The target is a bacterial protein of the SRPBCC family, or possibly one domain of it. The binder, an antibody Fv, sits on a site made mostly of beta strands, with adjoining loops and a short stretch of helix.

Target sequence: MIQRLVTSQVVNKPLDVVWRFFATPKNLNRITPPRMGFNFVSGFDQEMKEGLLIEYKVQILPLITTSWLTEITYMTPLESFVDEQRIGPYRFWYHEHRFHSLGTQTLVSDTITYSLPFGIIGNSPIPSAFVRSQLQSIFSYRHEKVNAIFNDDN

Starting Fv: VH: EVQLVQSGAEVKKPGASVKVSCKASGYIFYRDPMHWVRQAPGQGLEWIGGIWPNSGLTKYRQKFQGRVTMTADTSTSTVYMELSSLRSEDTAVYYCARKGNPGRFSRDDERGFVWGQGTLVTVSS VL: DVQVTQSPSSLSASVGDRVTITCRSSQSLKFSSGINRLSWYLHKPGKAPQLLIYEASNRASGVPDRFSGSGSGTDFTLTISSLQPEDFATYYCMQDDPPPYTFGQGTKVEIK

Structure prediction before any mutation:
């Protein structure tokens, strides 16, 4: 079953500033919930480019950590990039990041198209509603941190 | 090929509302904003506002704020512009327009507007 | 709001003439990337506007070589090197950053 999550946020910085932040893989750590146990393994210390492979560990359940290998498959500077899962907990993962200039502000949009594997554990599969809720929570945290980084007087 | 096909001409009385449609094809509709521009007789082009279908964000020129509503239906790839409390000075040709969106695997490498054919709205008593 | 002002508001010319239209913005349209958010359109009565130039200097697909755009920051120029019969129209410059997006008042090019 293919599902889609759409979210957006207006950021009080011009396009080039916002683009540089998001097109820097290392900055992902700053906007990911701490409960994810997010740890970069490789690829995070490079400038983003098509074909870049980024490997990290994430905690998907209490005490259960998995590898996630992401490829940046498409990139149009100052407009968009796509990351896709190559190894990870989803059957399918396609995350489009889009950036639109609003002058001194930038609209940041995320469209995630994903599907779940069939139950990996025969007696306790994760329901799709739970996963969707977790993704919404992750992006709510992301919105909060992005707002603190760019929209507060820091 | 990007195509924008608008609904037909309308005649309205002052105080009424008009809803103009713009059906898009030839690109990924929900990724790009759709804009509306008008030209009153003897006047230049005037941007009314835009809608970003993926986010639902709308931006309107201040003079239209409170009178214009833009919506998008991604299932039909159609944008609507509704203008209420019509006055005679709202008589104009209304255009939808979409900005080109270049990409590595896209043949759409232009960053200017592609326009619909226009919809004449006449407001007369 | 960013204001965009065209000059002249109208002109008369003959086929073969070189025509120059200027567009001035009240603030810089140049991004830090070097991209200028200014475009030029041709508009004939009863037809939709047609894109001629985007990002100040790039000719749109299918636009003849006689059309060229130049300029940066606040001052921009559209040049038609040798005017043809089909070029008699109204020309608009437009800025598309920041909102509200604004057009110049137009330049009507008429046959002499």
């Amino acid at each position: 079953m293919i599902q889609r999550l759409v979210t957006s946020q207006v950021v009080n910085k011009p396009l080039d500033v916002v683009w540089r932040f998001f097109a820097t893989p290392k900055n992902l750590n700053r906007i990911t919930p701490p409960r994810m146990g997010f740890n970069f393994v490789s690829g995070f210390d490079q400038e983003m480019k098509e074909g870049l492979l980024i490997e990290y560990k994430v905690q998907i359940l209490p005490l259960i950590t998995t590898s996630w290998l992401t490829e940046i498959t498409y990139m149009t500077p100052l407009e968009s990039f796509v990351d896709e899962q190559r190894i990870g907990p989803y059957r399918f993962w396609y995350h489009e990041h889009r950036f639109h200039s609003l002058g001194t502000q930038t609209l940041v949009s995320d469209t995630i198209t994903y599907s779940l594997p069939f139950g990996i554990i025969g007696n306790s599969p994760i329901p799709s509603a739970f996963v969707r809720s977790q993704l919404q929570s992750i992006f709510s945290y992301r919105h909060e941190k992005v707002n603190a980084i760019f929209n507060d007087d820091n | 090929e990007v195509q924008l096909v608008q609904s037909g001409a309308e005649v309205k009385k002052p105080g009424a509302s008009v809803k103009v449609s713009c059906k898009a094809s030839g690109y990924i509709f929900y990724r790009d904003p759709m804009h509306w521009v008008r030209q009153a007789p003897g006047q230049g082009l005037e941007w009314i506002g835009g809608i970003w279908p993926n986010s639902g964000l709308t931006k309107y020129r201040q003079k239209f704020q409170g009178r214009v509503t833009m919506t998008a239906d991604t299932s039909t790839s159609t944008v609507y512009m509704e203008l209420s409390s019509l006055r005679s000075e709202d008589t104009a040709v209304y255009y939808c327009a979409r900005k080109g969106n270049p990409g590595r695997f896209s043949r759409d490498d232009e960053r200017g507007f592609v326009w619909g054919q226009g919809t004449l709205v006449t407001v007369s008593s | 709001d960013v204001q965009v002002t065209q000059s002249p508001s109208s002109l008369s010319a003959s086929v073969g003439d070189r025509v120059t239209i200027t567009c001035r913005s009240s603030q810089s349209l140049k991004f830090s990337s070097g991209i200028n958010r200014l475009s030029w359109y041709l508009h004939k009565p009863g037809k939709a506007p047609q894109l001629l130039i985007y990002e100040a200097s790039n000719r749109a697909s299918g636009v003849p070589d006689r059309f060229s755009g130049s300029g940066s920051g606040t001052d921009f120029t559209l040049t038609i090197s040798s005017l043809q019969p089909e070029d008699f129209a109204t020309y608009y410059c437009m800025q598309d950053d920041p909102p509200p997006y604004t057009f110049g008042q137009g330049t009507k090019v008429e046959i002499k």

Nothing here comes from measurement; every structure and outcome is predicted. Binder residues are marked HC (heavy chain) or LC (light chain) and numbered sequentially along each chain. Each trial is compared with the parent, the best design up to that point.

What happens with HC R104E, in CDR-H3?

Prediction: The mutation ranks far lower. The arginine has no steady target contact in the parent, and the variant cannot be placed reliably, so contacts do not explain the drop. One possibility is that a negative charge is unwelcome near acidic target residues such as E50.

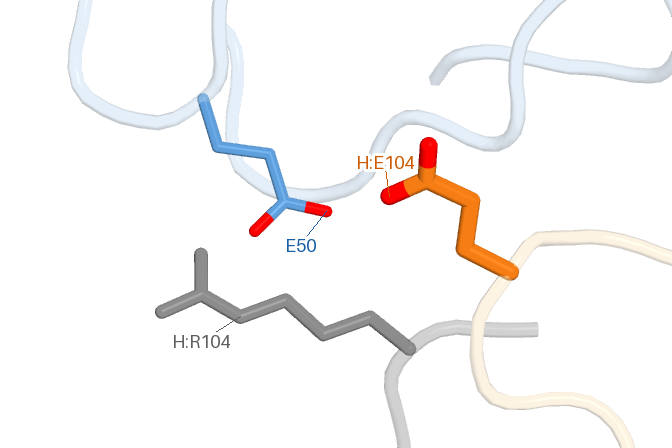
HC R104E on the parent's pose near target E50, with the old side chain gray, the new one orange and the target blue. In every panel, a dashed line is a polar contact in that particular model; the description keeps to bonds found in a majority of the models.

How does LC D97G, in CDR-L3, fare?

Prediction: It is predicted to weaken binding sharply. The aspartate hydrogen-bonds to target S101, while the glycine variant has no dependable pose. Beyond that bond, removing the side chain altogether may leave the loop too flexible.

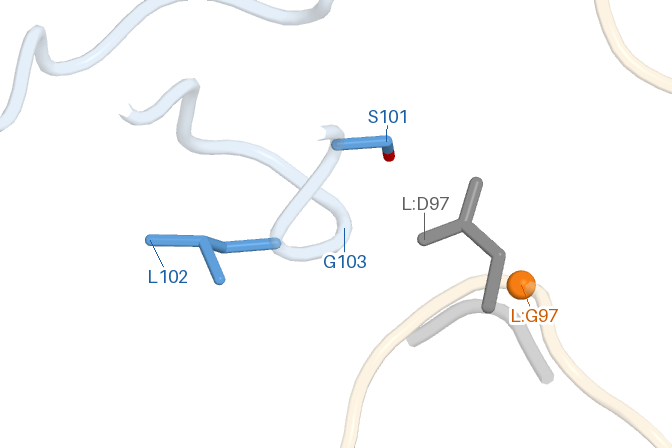
LC D97G on the parent's pose, beside target S101, L102 and G103.

What does HC D32Y do in CDR-H1?

Prediction: This variant underperforms badly in silico. The aspartate forms a salt bridge with target R98, and with tyrosine no convincing complex emerges. A bulky, neutral ring cannot replace the charge pairing, which may account for the loss.

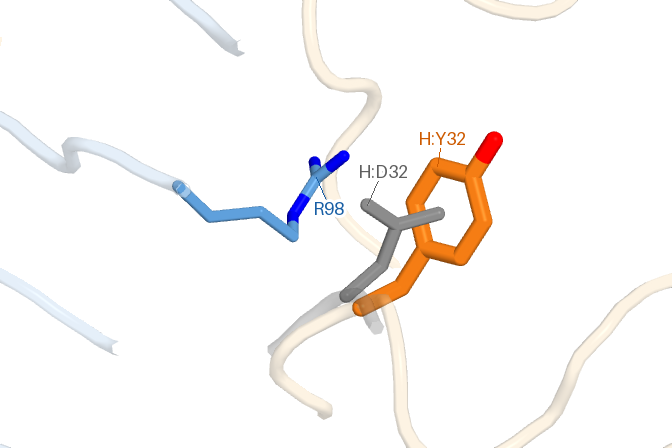
HC D32Y on the parent's pose, beside target R98.

What about HC G103Y, in CDR-H3?

Prediction: The mutation is predicted to be very damaging. The glycine makes no lasting target contact here, and the variant's placement is uncertain. Perhaps the loop needs a backbone shape that favors glycine, or has no room for a ring.

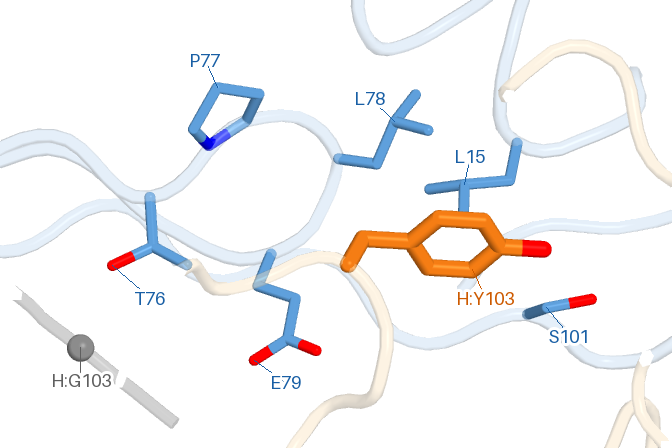
HC G103Y on the parent's pose, near target T76, P77, L78 and E79.

How does HC P33R, in CDR-H1, compare?

Prediction: It ranks far lower, and the starting design remains the parent. Proline rests against target H100, whereas the arginine variant finds no reliable pose. A long, charged side chain is probably a poor substitute for a compact ring that also stiffens the backbone.

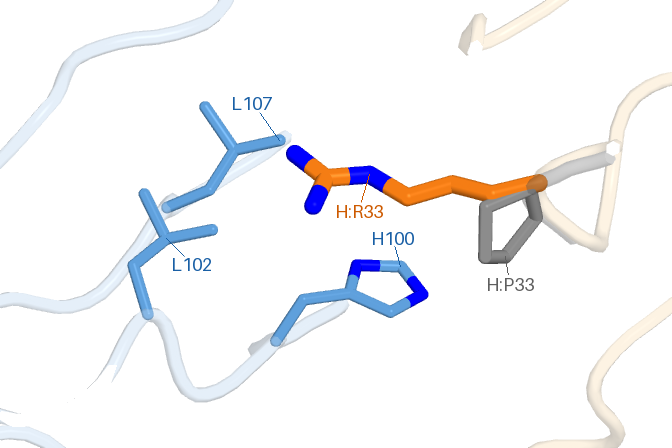
HC P33R on the parent's pose, near target H100, L102 and L107.

What if HC N101T and HC R104H, in CDR-H3, are combined with LC F31L, in CDR-L1?

Prediction: The combination outperforms the parent in silico, and all three mutations are carried forward. HC N101 only grazes target E79 and R98, while threonine, with its branched side chain, packs against both. HC H104 hydrogen-bonds to and packs against target Y74 and Y94, where the arginine had no steady partner.

On the other side of the balance, LC L31 gives up the phenylalanine's contact with target L15, and HC P33 loses its contact with target H100. Closer engagement by CDR-H3 plausibly outweighs these losses, but this trial cannot credit any single mutation.

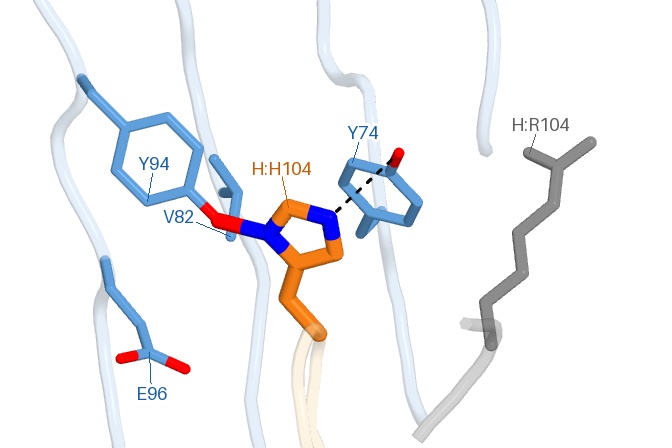
HC R104H, with the old binder laid onto the new pose, near target Y74, V82, Y94 and E96.

What is the effect of HC F105Y, in CDR-H3?

Prediction: It ranks about level with the parent and is not kept. Phenylalanine packs against target Y94, while tyrosine only brushes Y94 and E96. Elsewhere, HC R31 gains a backbone hydrogen bond to target H100 and HC P33 touches that residue again, which may offset the looser packing.

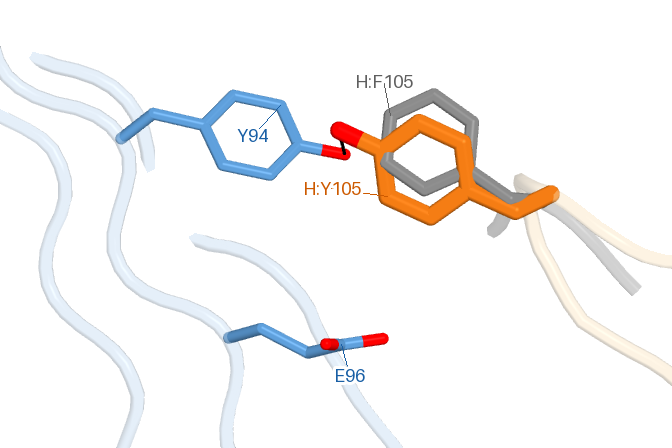
HC F105Y beside target Y94 and E96.

How do HC L57A, in CDR-H2, and HC T101N and HC H104E, in CDR-H3, fare together?

Prediction: They are predicted to weaken binding greatly. In the parent, HC L57 lies against target L102 and L107, HC T101 against target E79 and R98, and HC H104 against target Y74 and Y94. The variant gives no trustworthy pose. The blame cannot be divided, although glutamate at HC 104 also fares poorly alone in the starting design.

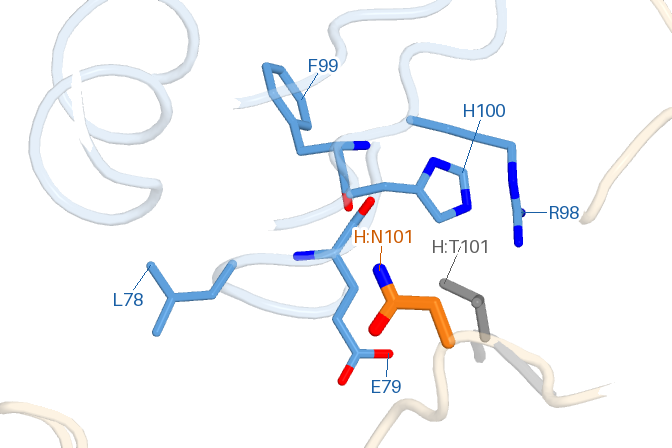
HC T101N on the parent's pose, near target E79, R98 and H100.

What does LC D97L do in CDR-L3?

Prediction: The mutation is predicted to be advantageous and joins the parent. Aspartate hydrogen-bonds to target S101 and the backbone of target G103; leucine holds S101 through a backbone hydrogen bond. HC P33 also regains target H100, and LC L31 settles against target L78.

The negative charge therefore seems dispensable. Set beside the glycine result, this suggests that the position needs a side chain with enough bulk to support the loop.

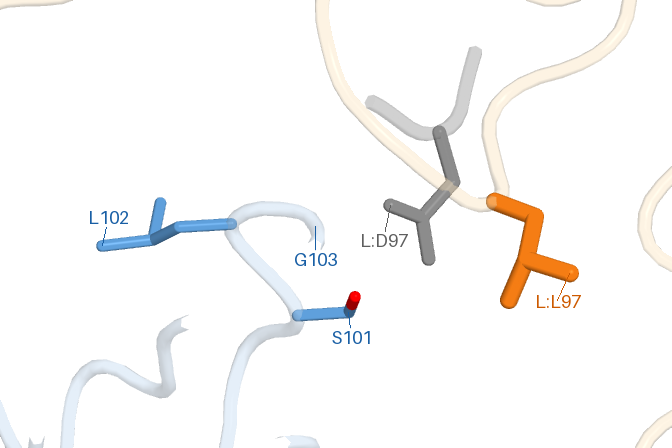
LC D97L beside target S101, L102 and G103.

What happens with HC K59Y, in CDR-H2?

Prediction: The variant underperforms in silico and is set aside. Lysine lies along target L102 and hydrogen-bonds to target Q105, while tyrosine keeps no steady contact. New packing of HC R31 against target E96 and HC P102 against target Y74 does not make up the difference. Lysine's flexible stem and polar tip appear to suit this spot better than a rigid ring.

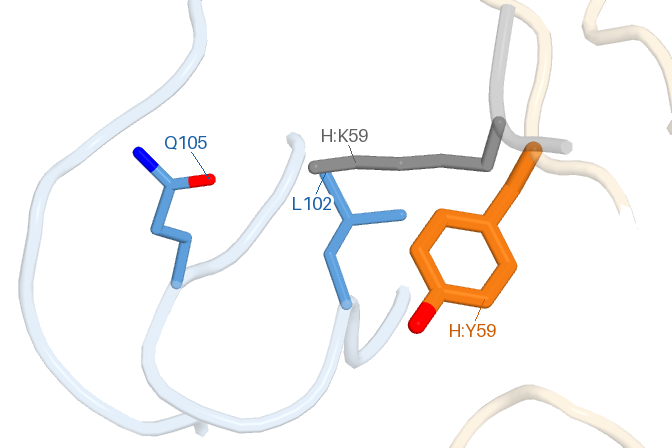
HC K59Y near target L102 and Q105.

How does LC L31M, in CDR-L1, compare?

Prediction: It is predicted to be tolerated, with no clear gain, so leucine stays. Both side chains pack against target L78, as might be expected of hydrophobic residues of similar size. The contact between HC P33 and target H100 is lost without evident cost.

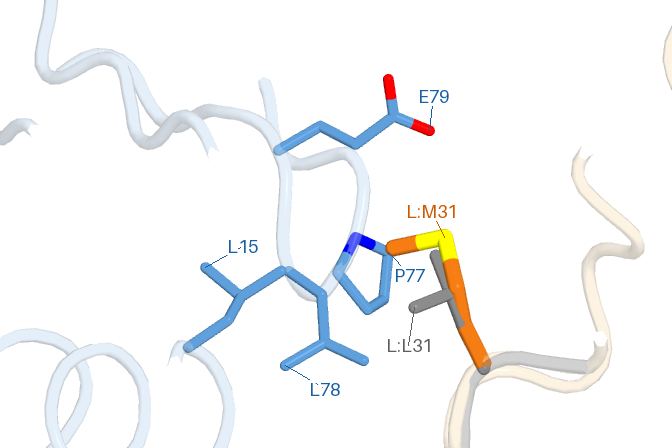
LC L31M near target L15, P77, L78 and E79.

What about HC W52F, in CDR-H2?

Prediction: The ranking is essentially unchanged, and the parent keeps tryptophan. Either ring packs against target H100, L102 and L107, so the smaller aromatic seems sufficient for this largely hydrophobic patch.

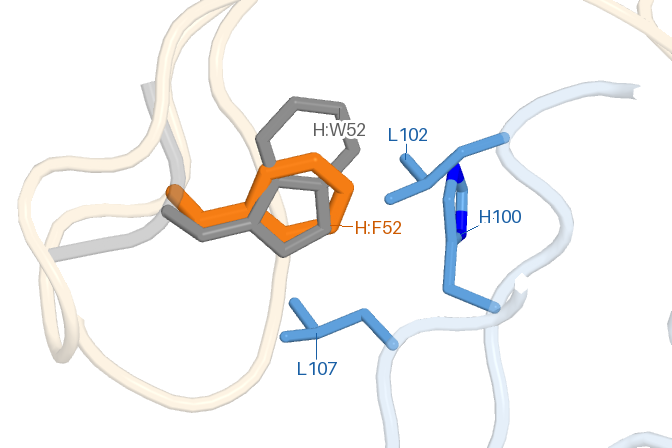
HC W52F beside target H100, L102 and L107.

What is the effect of HC H104R, which returns this CDR-H3 position to its starting residue?

Prediction: It is predicted to strengthen binding greatly and is carried forward. In the current parent, histidine packs against target Y74 and Y94 and hydrogen-bonds to target E84. Arginine keeps both tyrosine contacts, reaches target T73 and forms a salt bridge with E84. Its length and charge apparently outweigh the nearby positive charge of target R86.

The same arginine has no steady contact in the starting design. The other retained mutations probably help position it, so a residue can be worth retesting once its surroundings change.

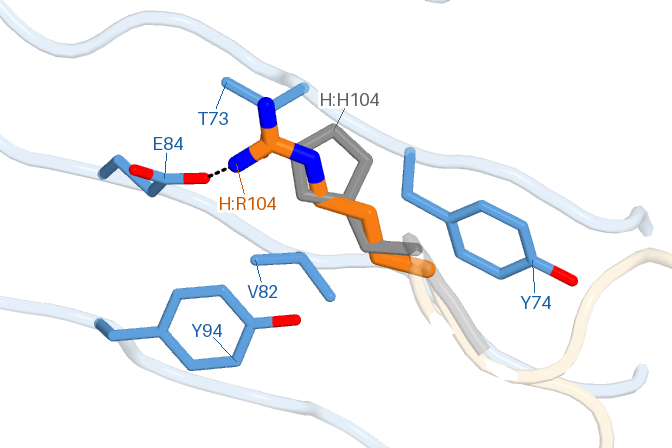
HC H104R among target T73, Y74, E84 and Y94.

How does HC R104Y fare at the same position?

Prediction: It ranks far lower, so arginine stays. Tyrosine still packs against target T73, Y74 and Y94, but the salt bridge to target E84 is gone, and one gained between HC R111 and target E79 does not compensate. With the packing partners unchanged, positive charge is the likely missing ingredient.

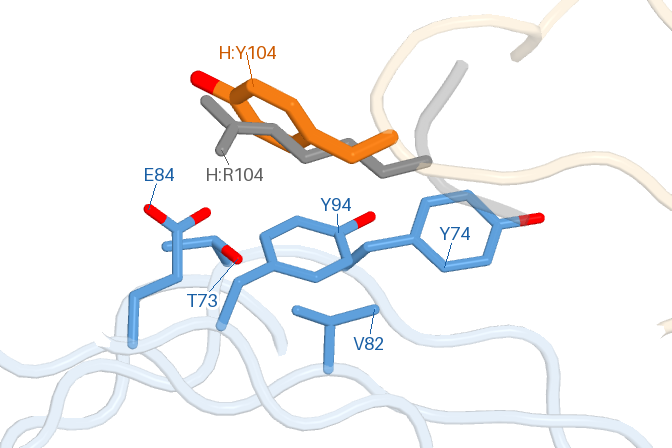
HC R104Y among target T73, Y74, E84 and Y94.

Which design ranks highest overall?

It carries HC N101T, LC F31L and LC D97L, with arginine at HC 104 as in the start. It far outperforms the starting design in silico, and its interface is predicted with confidence.

Final Fv: VH: EVQLVQSGAEVKKPGASVKVSCKASGYIFYRDPMHWVRQAPGQGLEWIGGIWPNSGLTKYRQKFQGRVTMTADTSTSTVYMELSSLRSEDTAVYYCARKGTPGRFSRDDERGFVWGQGTLVTVSS VL: DVQVTQSPSSLSASVGDRVTITCRSSQSLKLSSGINRLSWYLHKPGKAPQLLIYEASNRASGVPDRFSGSGSGTDFTLTISSLQPEDFATYYCMQDLPPPYTFGQGTKVEIK

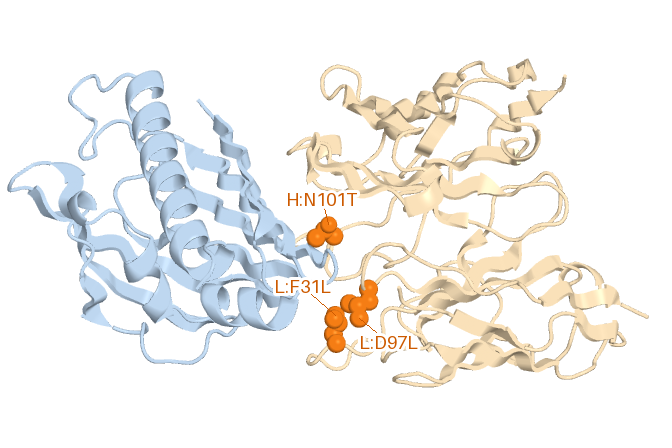
The final complex, with the target pale blue, the binder pale orange and the side chains of HC N101T, LC F31L and LC D97L as orange spheres.

What does this target want from a binder?

The predictions favor a CDR-H3 that combines packing with positive charge. HC R104 pairs with target E84 while lying against target Y74 and Y94, supported by HC F105 on Y94 and a salt bridge from HC R107 to target E50. Within that loop, the top design has threonine at HC 101 against target R98, though this is never tested alone, and glycine at HC 103, whose backbone hydrogen-bonds to target Y74.

Around target H100, L102 and L107, they favor nonpolar packing: proline at HC 33, tryptophan or phenylalanine at HC 52, and the stem of lysine at HC 59, with HC L57 alongside. On the light chain, leucine is preferred at LC 97, and leucine or methionine at LC 31 covers target L78. Other modelled contacts go untested, including HC Y30 with target R4, V6 and T111, HC R31 with target E96, and LC S32 with target D16.

The predictions disfavor glutamate, tyrosine or histidine in place of HC R104 as the interface's partner for target E84, along with arginine at HC 33, glycine at LC 97 and tyrosine at HC 59 or HC 103. They also favor keeping aspartate over tyrosine at HC 32, although its starting salt bridge is not among the final contacts.